Client: Which surface of this bacterial 5'-nucleotidase does my minibinder cover?

Target: MAEDMERLQSILFDLDGTLTDPKEGITKSVEYALGKFNIAVEHPDLLLPYIGPPLYDSFMEIQGFTAERSAQAVEFYRERYSTLGMFENAVIPGIPELLEELQGRGFDLYVATSKPTVFAEEIIRHYGLDQYFRHVAGSNLDGTRSKKKEVIQHVLDEHQIAAGTAVMIGDREHDIIGARACGVASVGVLIGYGSREELQSAGADYIARNVKDIGDIILHIHEGIVDAQRNR

Starting binder: MPRPMTEREREIIELARRVIRESKELPDPDPLAIKSSEVNLRAIEALIARGVDLTDEMLDQFDDFFAAADEARAAR

A model of the two together, with the target as the first chain:
């Protein structure tokens, strides 16, 4: 019972900023949406804050949009994203090797993303990562199940995964917060778009500096010795 | 290399087009719901045009979306 609760078996990965770098597709699709409101973007790097958080919230917070205008902007964003932007993407170096190693060690691998499932599945398949994942879970096309807690819980329920045997790997605070809400351990990664400070403030159980650290942390959790080894 | 649409793909697209048309004909249309349906219709059409082999799970997502949109339209 306690031994089973400490044994890691299931690894849940965020998609954007954790498995893939979606900078081109997301920023160009945000620019397209802003163009519908006659808002020109002079520097594409001004759009990097849109990578990670729900776009609905980002349009309100960054642009000052009303709730109604933000909902419209999300639909314009999806117009370009669902047809072009999802393929303006790249696999983060080292990820395929990590996934192959974890699968070869007998871990069950999952994707847990706020992105609609249909698009997340196609991205994973398009970039040759589908062979590693038991389930690619995202939101519904109508926007329901878009909170990370909801997606993580859906994976746990669908596969009868005990929360204490799972870990969530993600680059933004919502990954950490969502994992904790489900009783799942978290690894914040610095290979994406969240800062160390963001991940620490959200209460990440571990911080991985690079892809190799992700693998090392997973193995330490699996062996039940991570806390004893952190002082090295 | 273009491929013909499967029967299931055709049925989903026909449902989508009907839902959009009937939603626009309502006395008090919901413009955001219509836009969302139009975006998703464009999305499935674009995937087909790219030659993507849509899995049953992917087709279920589109079918479920449009069926729910049809139910919402009928409830108004």
């Amino acid at each position: 019972m306690a031994e089973d609760m400490e044994r890691l078996q299931s690894i849940l990965f965020d998609l954007d900023g954790t498995l893939t770098d979606p900078k081109e597709g997301i920023t160009k699709s945000v620019e397209y949406a802003l163009g519908k409101f006659n808002i020109a973007v002079e520097h594409p790097d001004l759009l990097l804050p849109y990578i990670g958080p729900p776009l609905y919230d980002s349009f309100m917070e960054i642009q000052g949009f009303t709730a109604e205008r933000s909902a419209q902007a999300v639909e314009f964003y999806r117009e370009r994203y669902s047809t072009l932007g999802m393929f303006e993407n790249a696999v983060i170096p080292g990820i395929p090797e990590l996934l192959e190693e974890l699968q070869g060690r007998g871990f069950d691998l999952y994707v847990a993303t706020s992105k609609p499932t249909v698009f997340a599945e196609e991205i994973i398949r398009h970039y040759g990562l589908d062979q590693y994942f038991r389930h690619v879970a995202g939101s519904n096309l109508d926007g329901t199940r878009s909170k990370k807690k909801e997606v993580i819980q859906h994976v746990l329920d669908e596969h009868q995964i005990a929360a204490g045997t799972a870990v969530m790997i993600g680059d933004r605070e919502h990954d950490i917060i969502g994992a904790r809400a489900c009783g799942v351990a978290s690894v914040g990664v610095l290979i994406g778009y969240g800062s160390r400070e963001e991940l620490q403030s959200a209460g990440a159980d571990y911080i991985a500096r690079n892809v190799k650290d992700i693998g090392d942390i997973i193995l330490h959790i699996h062996e039940g010795i991570v806390d004893a080894q952190r002082n090295r | 290399m273009p491929r013909p649409m499967t029967e299931r793909e055709r049925e989903i697209i026909e449902l989508a087009r009907r839902v959009i048309r009937e939603s626009k004909e309502l006395p008090d249309p919901d413009p955001l719901a219509i836009k969302s349906s139009e975006v998703n219709l464009r999305a499935i059409e674009a995937l087909i045009a790219r030659g993507v082999d849509l899995t049953d799970e992917m087709l279920d997502q589109f079918d479920d979306f449009f069926a729910a949109a049809d139910e919402a339209r009928a409830a108004r």

Consultant: A mostly helical face, where the target's acidic Glu75, Glu79, Glu121 and Glu122 flank hydrophobic Val118, Phe119 and Leu141. The binder lays its second and third helices across it. All structures and binding changes here are computed, and none is confirmed by measurement.

Client: True or false: mutating the binder's alanine 43 to methionine would outperform the starting design.

Consultant: False, a tie is predicted. Ala43 rests against the target's Phe119, and methionine also reaches Ser82 and Val118. Contacts with the target's Thr83 and Leu141 disappear elsewhere, perhaps cancelling the gain. Alanine stays.

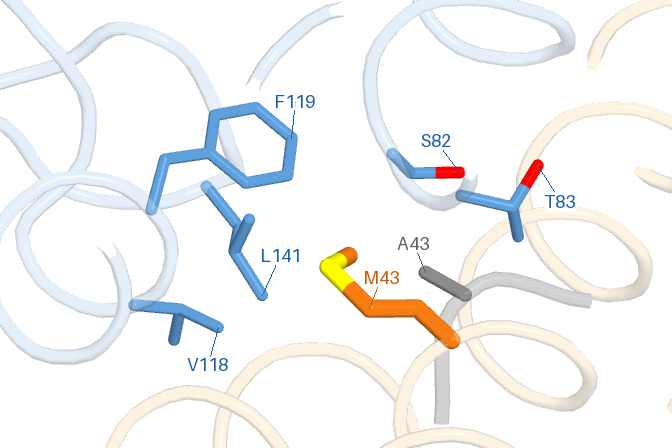
Alanine 43 to methionine near the target's Ser82, Val118 and Phe119, with the old side chain gray, the new one orange and target residues blue. Each close-up shows one of several predicted models, with close polar atoms joined by dashes; the text goes by what most predictions agree on, which may be fewer bonds.

Client: Is alanine 67 to arginine plus glutamate 71 to alanine predicted to bind more strongly?

Consultant: Yes, and this mutant becomes the current lead. Neither third-helix position touches the target steadily, before or after. Making the binder less negative may suit this acidic surface, but the contacts don't explain the gain.

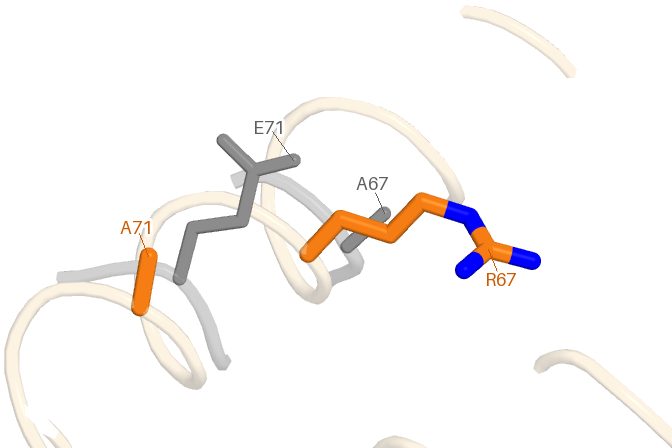
Alanine 67 to arginine and glutamate 71 to alanine, with no target residue close enough to draw.

Client: Does the binder attach better after methionine 58 to phenylalanine?

Consultant: No, it is expected to attach far less well. Met58 lies against the target's Val118 and Glu121, whereas the mutant finds no reliable binding position. A rigid ring probably cannot fit where a flexible chain does.

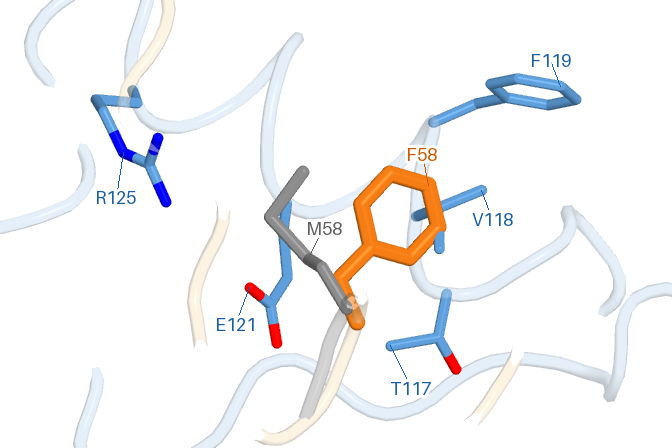
Methionine 58 to phenylalanine, overlaid on the lead's pose near the target's Val118 and Glu121.

Client: True or false: valine 52 to serine with methionine 58 to tryptophan would beat the current lead.

Consultant: False, predicted binding drops sharply, and the docking becomes uncertain. The lead's Val52 touches the target's Glu122 from a loop. Another large ring at 58 is the likely trouble, though serine may contribute.

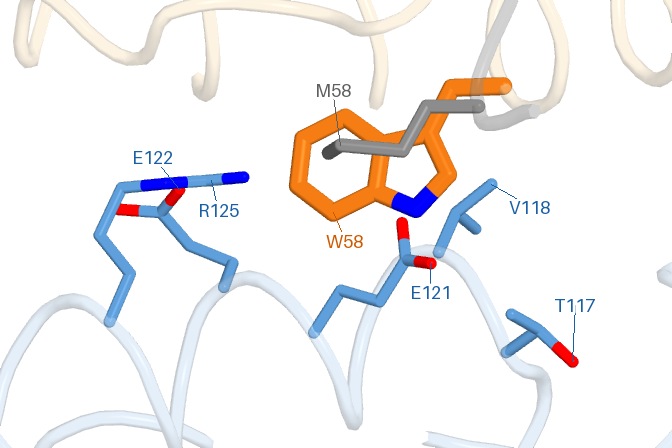
Methionine 58 to tryptophan beside the target's Val118, Glu121 and Glu122.

Client: Is arginine 50 to aspartate with glutamate 57 to proline predicted to strengthen binding?

Consultant: No, it appears far weaker, with no dependable placement. In the lead, Arg50 meets the target's Phe87, and Glu57 its Thr117. Aspartate brings negative charge to an acidic face and proline may disturb the third helix; either could be responsible.

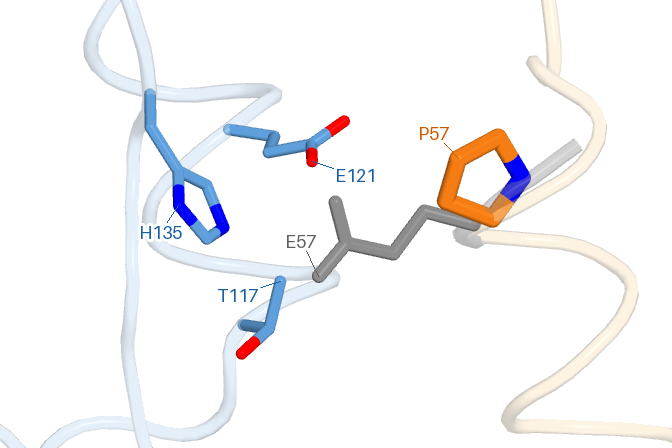
Glutamate 57 to proline, overlaid on the lead's pose near the target's Thr117, Glu121 and His135.

Client: Does it attach better after lysine 35 to glutamate and phenylalanine 65 to asparagine?

Consultant: No, modelled attachment is much poorer and its geometry unclear. Lys35 forms a salt bridge with the target's Glu79, while Phe65 covers its Leu141 and Asp142. The mutant plausibly turns attraction into repulsion and gives up hydrophobic cover too.

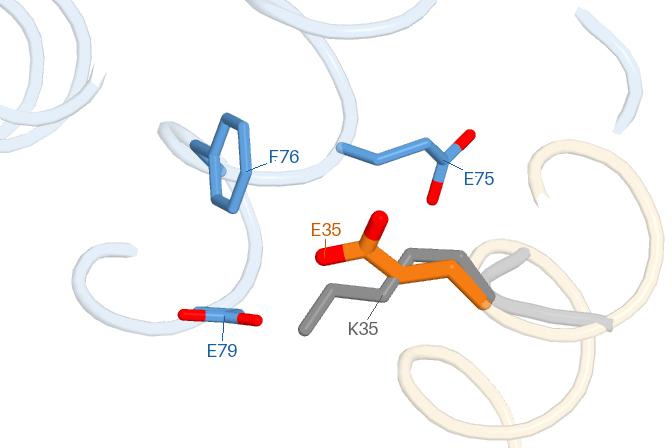
Lysine 35 to glutamate, overlaid on the lead's pose near the target's Glu75, Phe76 and Glu79.

Client: True or false: leucine 32 to glutamate with alanine 46 to tyrosine would outperform the current lead.

Consultant: False, it is predicted to fall far short, without a convincing fit. Leu32 sits on the target's Ala71 and Gln72, and Ala46 just grazes its Thr83. Glutamate may be repelled by nearby acids, or tyrosine may lack room.

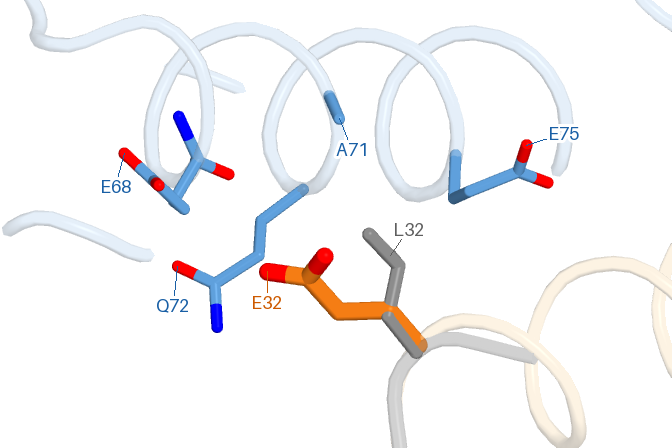
Leucine 32 to glutamate, overlaid on the lead's pose near the target's Glu68, Ala71, Gln72 and Glu75.

Client: Is serine 36 to valine predicted to bind more strongly?

Consultant: No, far more weakly, and where it would sit is uncertain. Ser36 hydrogen-bonds to the target's Glu75. Valine has no hydroxyl and puts a branched, greasy group beside that charge, which probably explains the loss.

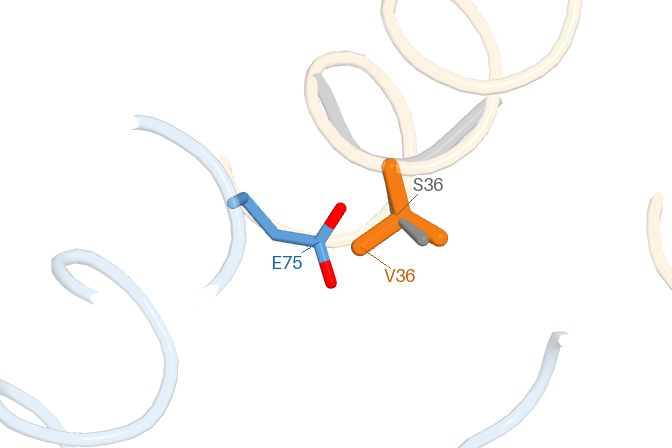
Serine 36 to valine beside the target's Glu75.

Client: Does attachment improve after leucine 32 to histidine and glutamate 57 to arginine?

Consultant: No, it is expected to weaken. His32 hydrogen-bonds to the target's Glu68 and Gln72 but leaves Ala71. Arg57 escapes repulsion from the target's Glu121 and bonds to His135, but leaves Thr117. The binder's Ser36 also loses its hydrogen bond, so the new bonds apparently don't repay the losses.

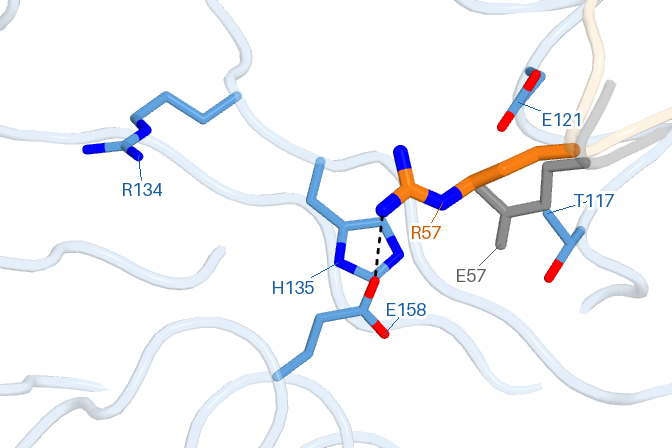
Glutamate 57 to arginine near the target's Thr117, Glu121 and His135.

Client: True or false: valine 39 to lysine would beat the current lead.

Consultant: False, predicted binding is far worse, with no trustworthy arrangement. Val39 nestles against the target's Arg78. Despite the glutamates nearby, a long, positive side chain may crowd and repel that arginine.

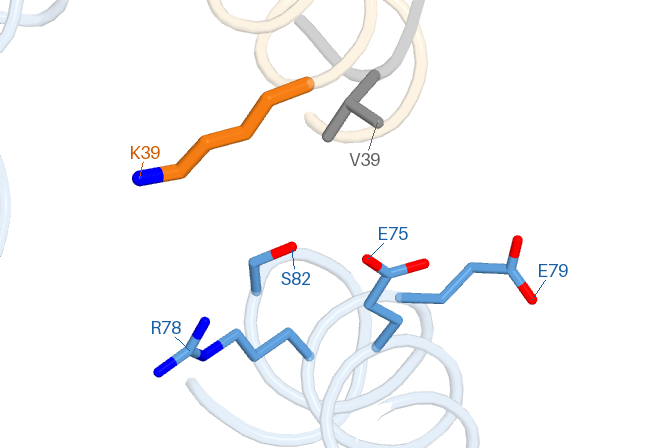
Valine 39 to lysine among the target's Glu75, Arg78, Glu79 and Ser82.

Client: Is valine 52 to alanine predicted to bind more strongly?

Consultant: Yes, making it the current lead. Valine leans on the target's Glu122, whereas alanine only brushes Glu122 and Arg125. The freed space may be what lets the binder's Arg50 form a salt bridge with Glu122. The binder's Glu57 also gains a hydrogen bond to the target's His135.

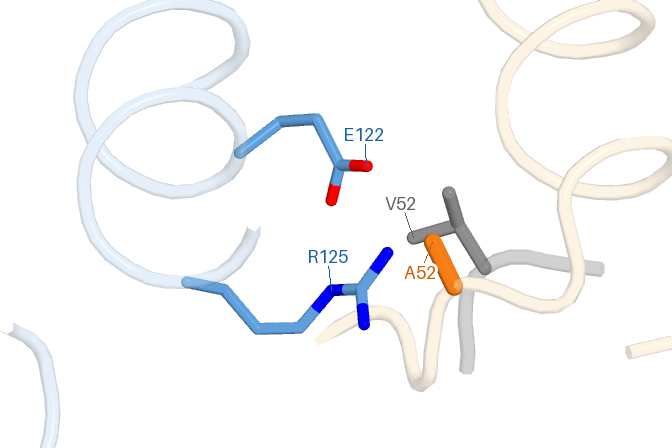
Valine 52 to alanine beside the target's Glu122 and Arg125.

Client: Does it attach better after arginine 42 to glutamine?

Consultant: Yes, the prediction improves, and this mutation is kept. Arginine's salt bridge with the target's Glu79 gives way to a hydrogen bond with that residue's backbone and contact with Thr83. The binder's Lys35 already pairs with Glu79, so a shorter, neutral side chain may be more useful here.

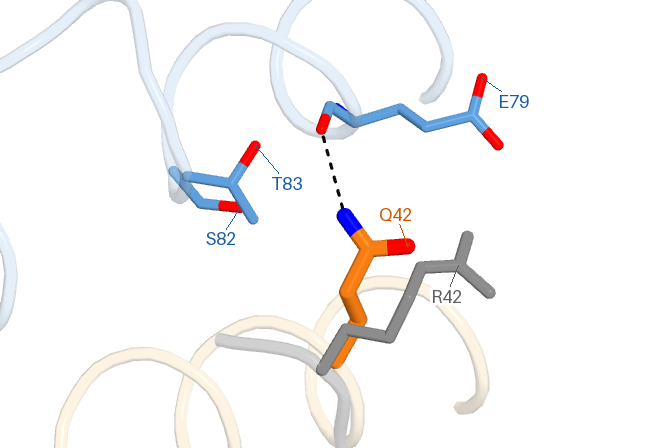
Arginine 42 to glutamine near the target's Glu79, Ser82 and Thr83.

Client: True or false: alanine 74 to lysine would outperform the current lead.

Consultant: False, the two are predicted to tie, so alanine stays. Neither side chain makes lasting contact with the target, and extra positive charge here seems to offer nothing.

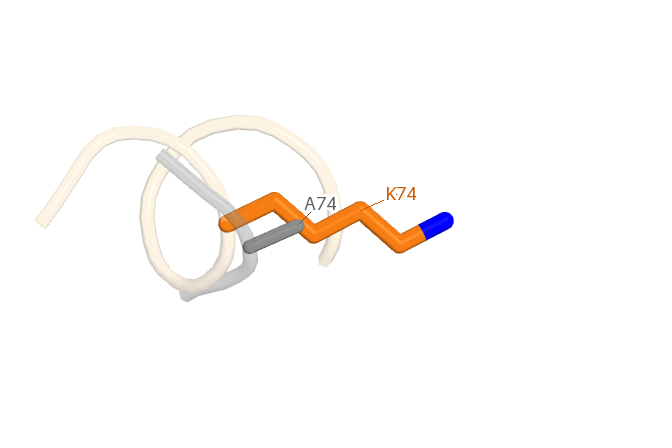
Alanine 74 to lysine, with no target residue close enough to draw.

Client: Is glutamine 61 to glutamate predicted to bind more strongly?

Consultant: No, it appears weaker. Gln61 touches the target's Val118 and hydrogen-bonds to Asn140 and the backbone of Leu141. Glutamate gains a salt bridge with the target's Arg145 but loses those bonds, suggesting that the amide, which both donates and accepts, suits this loop better.

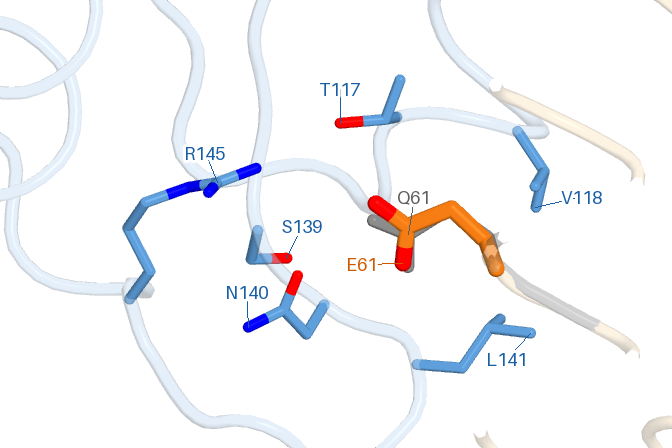
Glutamine 61 to glutamate near the target's Asn140, Leu141 and Arg145.

Client: Does it attach better after glutamine 61 to leucine?

Consultant: No, computed attachment is much worse. Leucine touches the target's Thr117 and Val118 but cannot hydrogen-bond to the loop, and the binder's Glu57 loses its hold on Thr117 and His135. Greasy contact seems a poor substitute for those bonds.

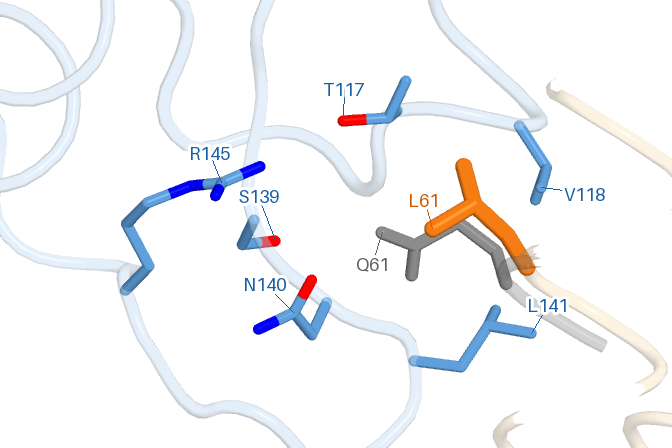
Glutamine 61 to leucine near the target's Thr117, Val118 and Asn140.

Client: True or false: serine 36 to aspartate with alanine 52 to serine would beat the current lead.

Consultant: False, it is predicted to trail far behind. Ser52 gains a hydrogen bond to the target's Glu122, but Asp36 replaces the bond to its Glu75 with like charges side by side. The binder's Gln61 also slips off the target's Leu141 backbone. Repulsion is the likelier cause, though neither mutation appears alone.

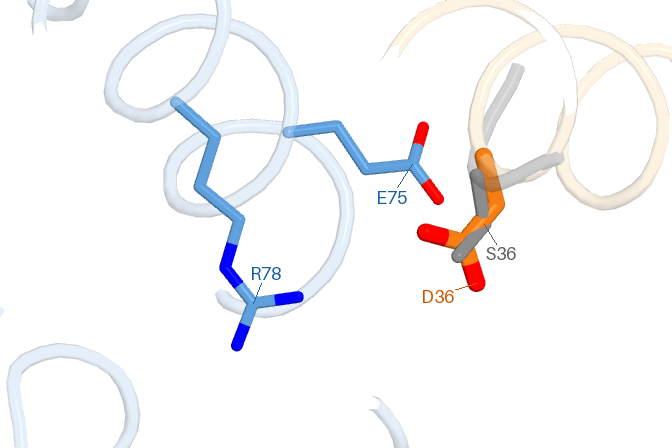
Serine 36 to aspartate beside the target's Glu75 and Arg78.

Client: Is isoleucine 44 to alanine with methionine 58 to glutamine predicted to bind more strongly?

Consultant: Yes, and both mutations are kept. Position 44 has no steady target contact either way. Gln58 retains methionine's contacts with the target's Val118 and Glu121, adding hydrogen bonds to Glu122, Arg125 and the Val118 backbone. A slim, polar chain plausibly fits where rings do not, though alanine's share is unknown.

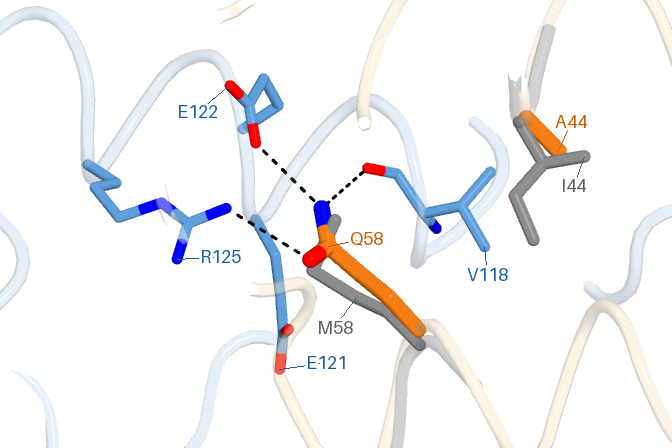
Methionine 58 to glutamine and isoleucine 44 to alanine, with the target's Val118, Glu121, Glu122 and Arg125.

Client: Which design is best overall?

Consultant: That last mutant, predicted to bind far better than the start, with a confidently modelled interface. It carries Gln42, Ala44, Ala52, Gln58, Arg67 and Ala71.

Final binder: MPRPMTEREREIIELARRVIRESKELPDPDPLAIKSSEVNLQAAEALIARGADLTDEQLDQFDDFFRAADAARAAR

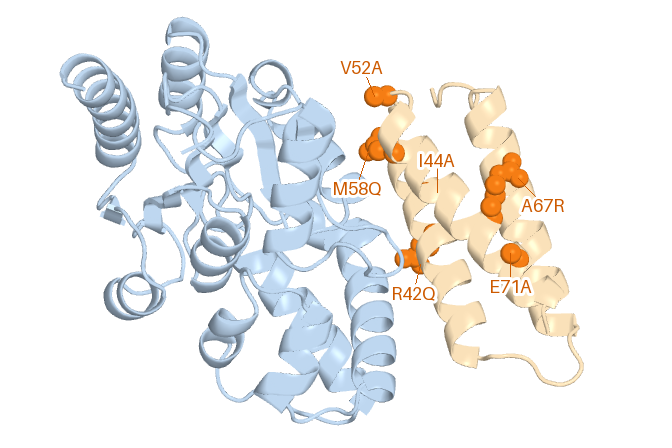
The final complex, with the target pale blue, the binder pale orange and side chains that differ from the start as orange spheres.

Client: What does this target want from a binder?

Consultant: The predictions favor hydrophobic contacts supported by well-placed hydrogen bonds. The binder's Leu32 covers the target's Ala71, compact Val39 meets its Arg78, and Phe62 and Phe65 cover its Leu141. Lys35 and Arg50 supply positive charge for the target's Glu79 and Glu122, Ser36 offers Glu75 a hydroxyl, and a small alanine suits position 52. Glutamines at 42, 58 and 61 reach the target's backbone.

They disfavor rings at 58, lysine at 39, valine at 36, replacing the amide at 61 and, on evidence from paired mutations, new acids facing the target's glutamates. A salt bridge alone is no guarantee: at 42 and 61, neutral glutamine is predicted to do better.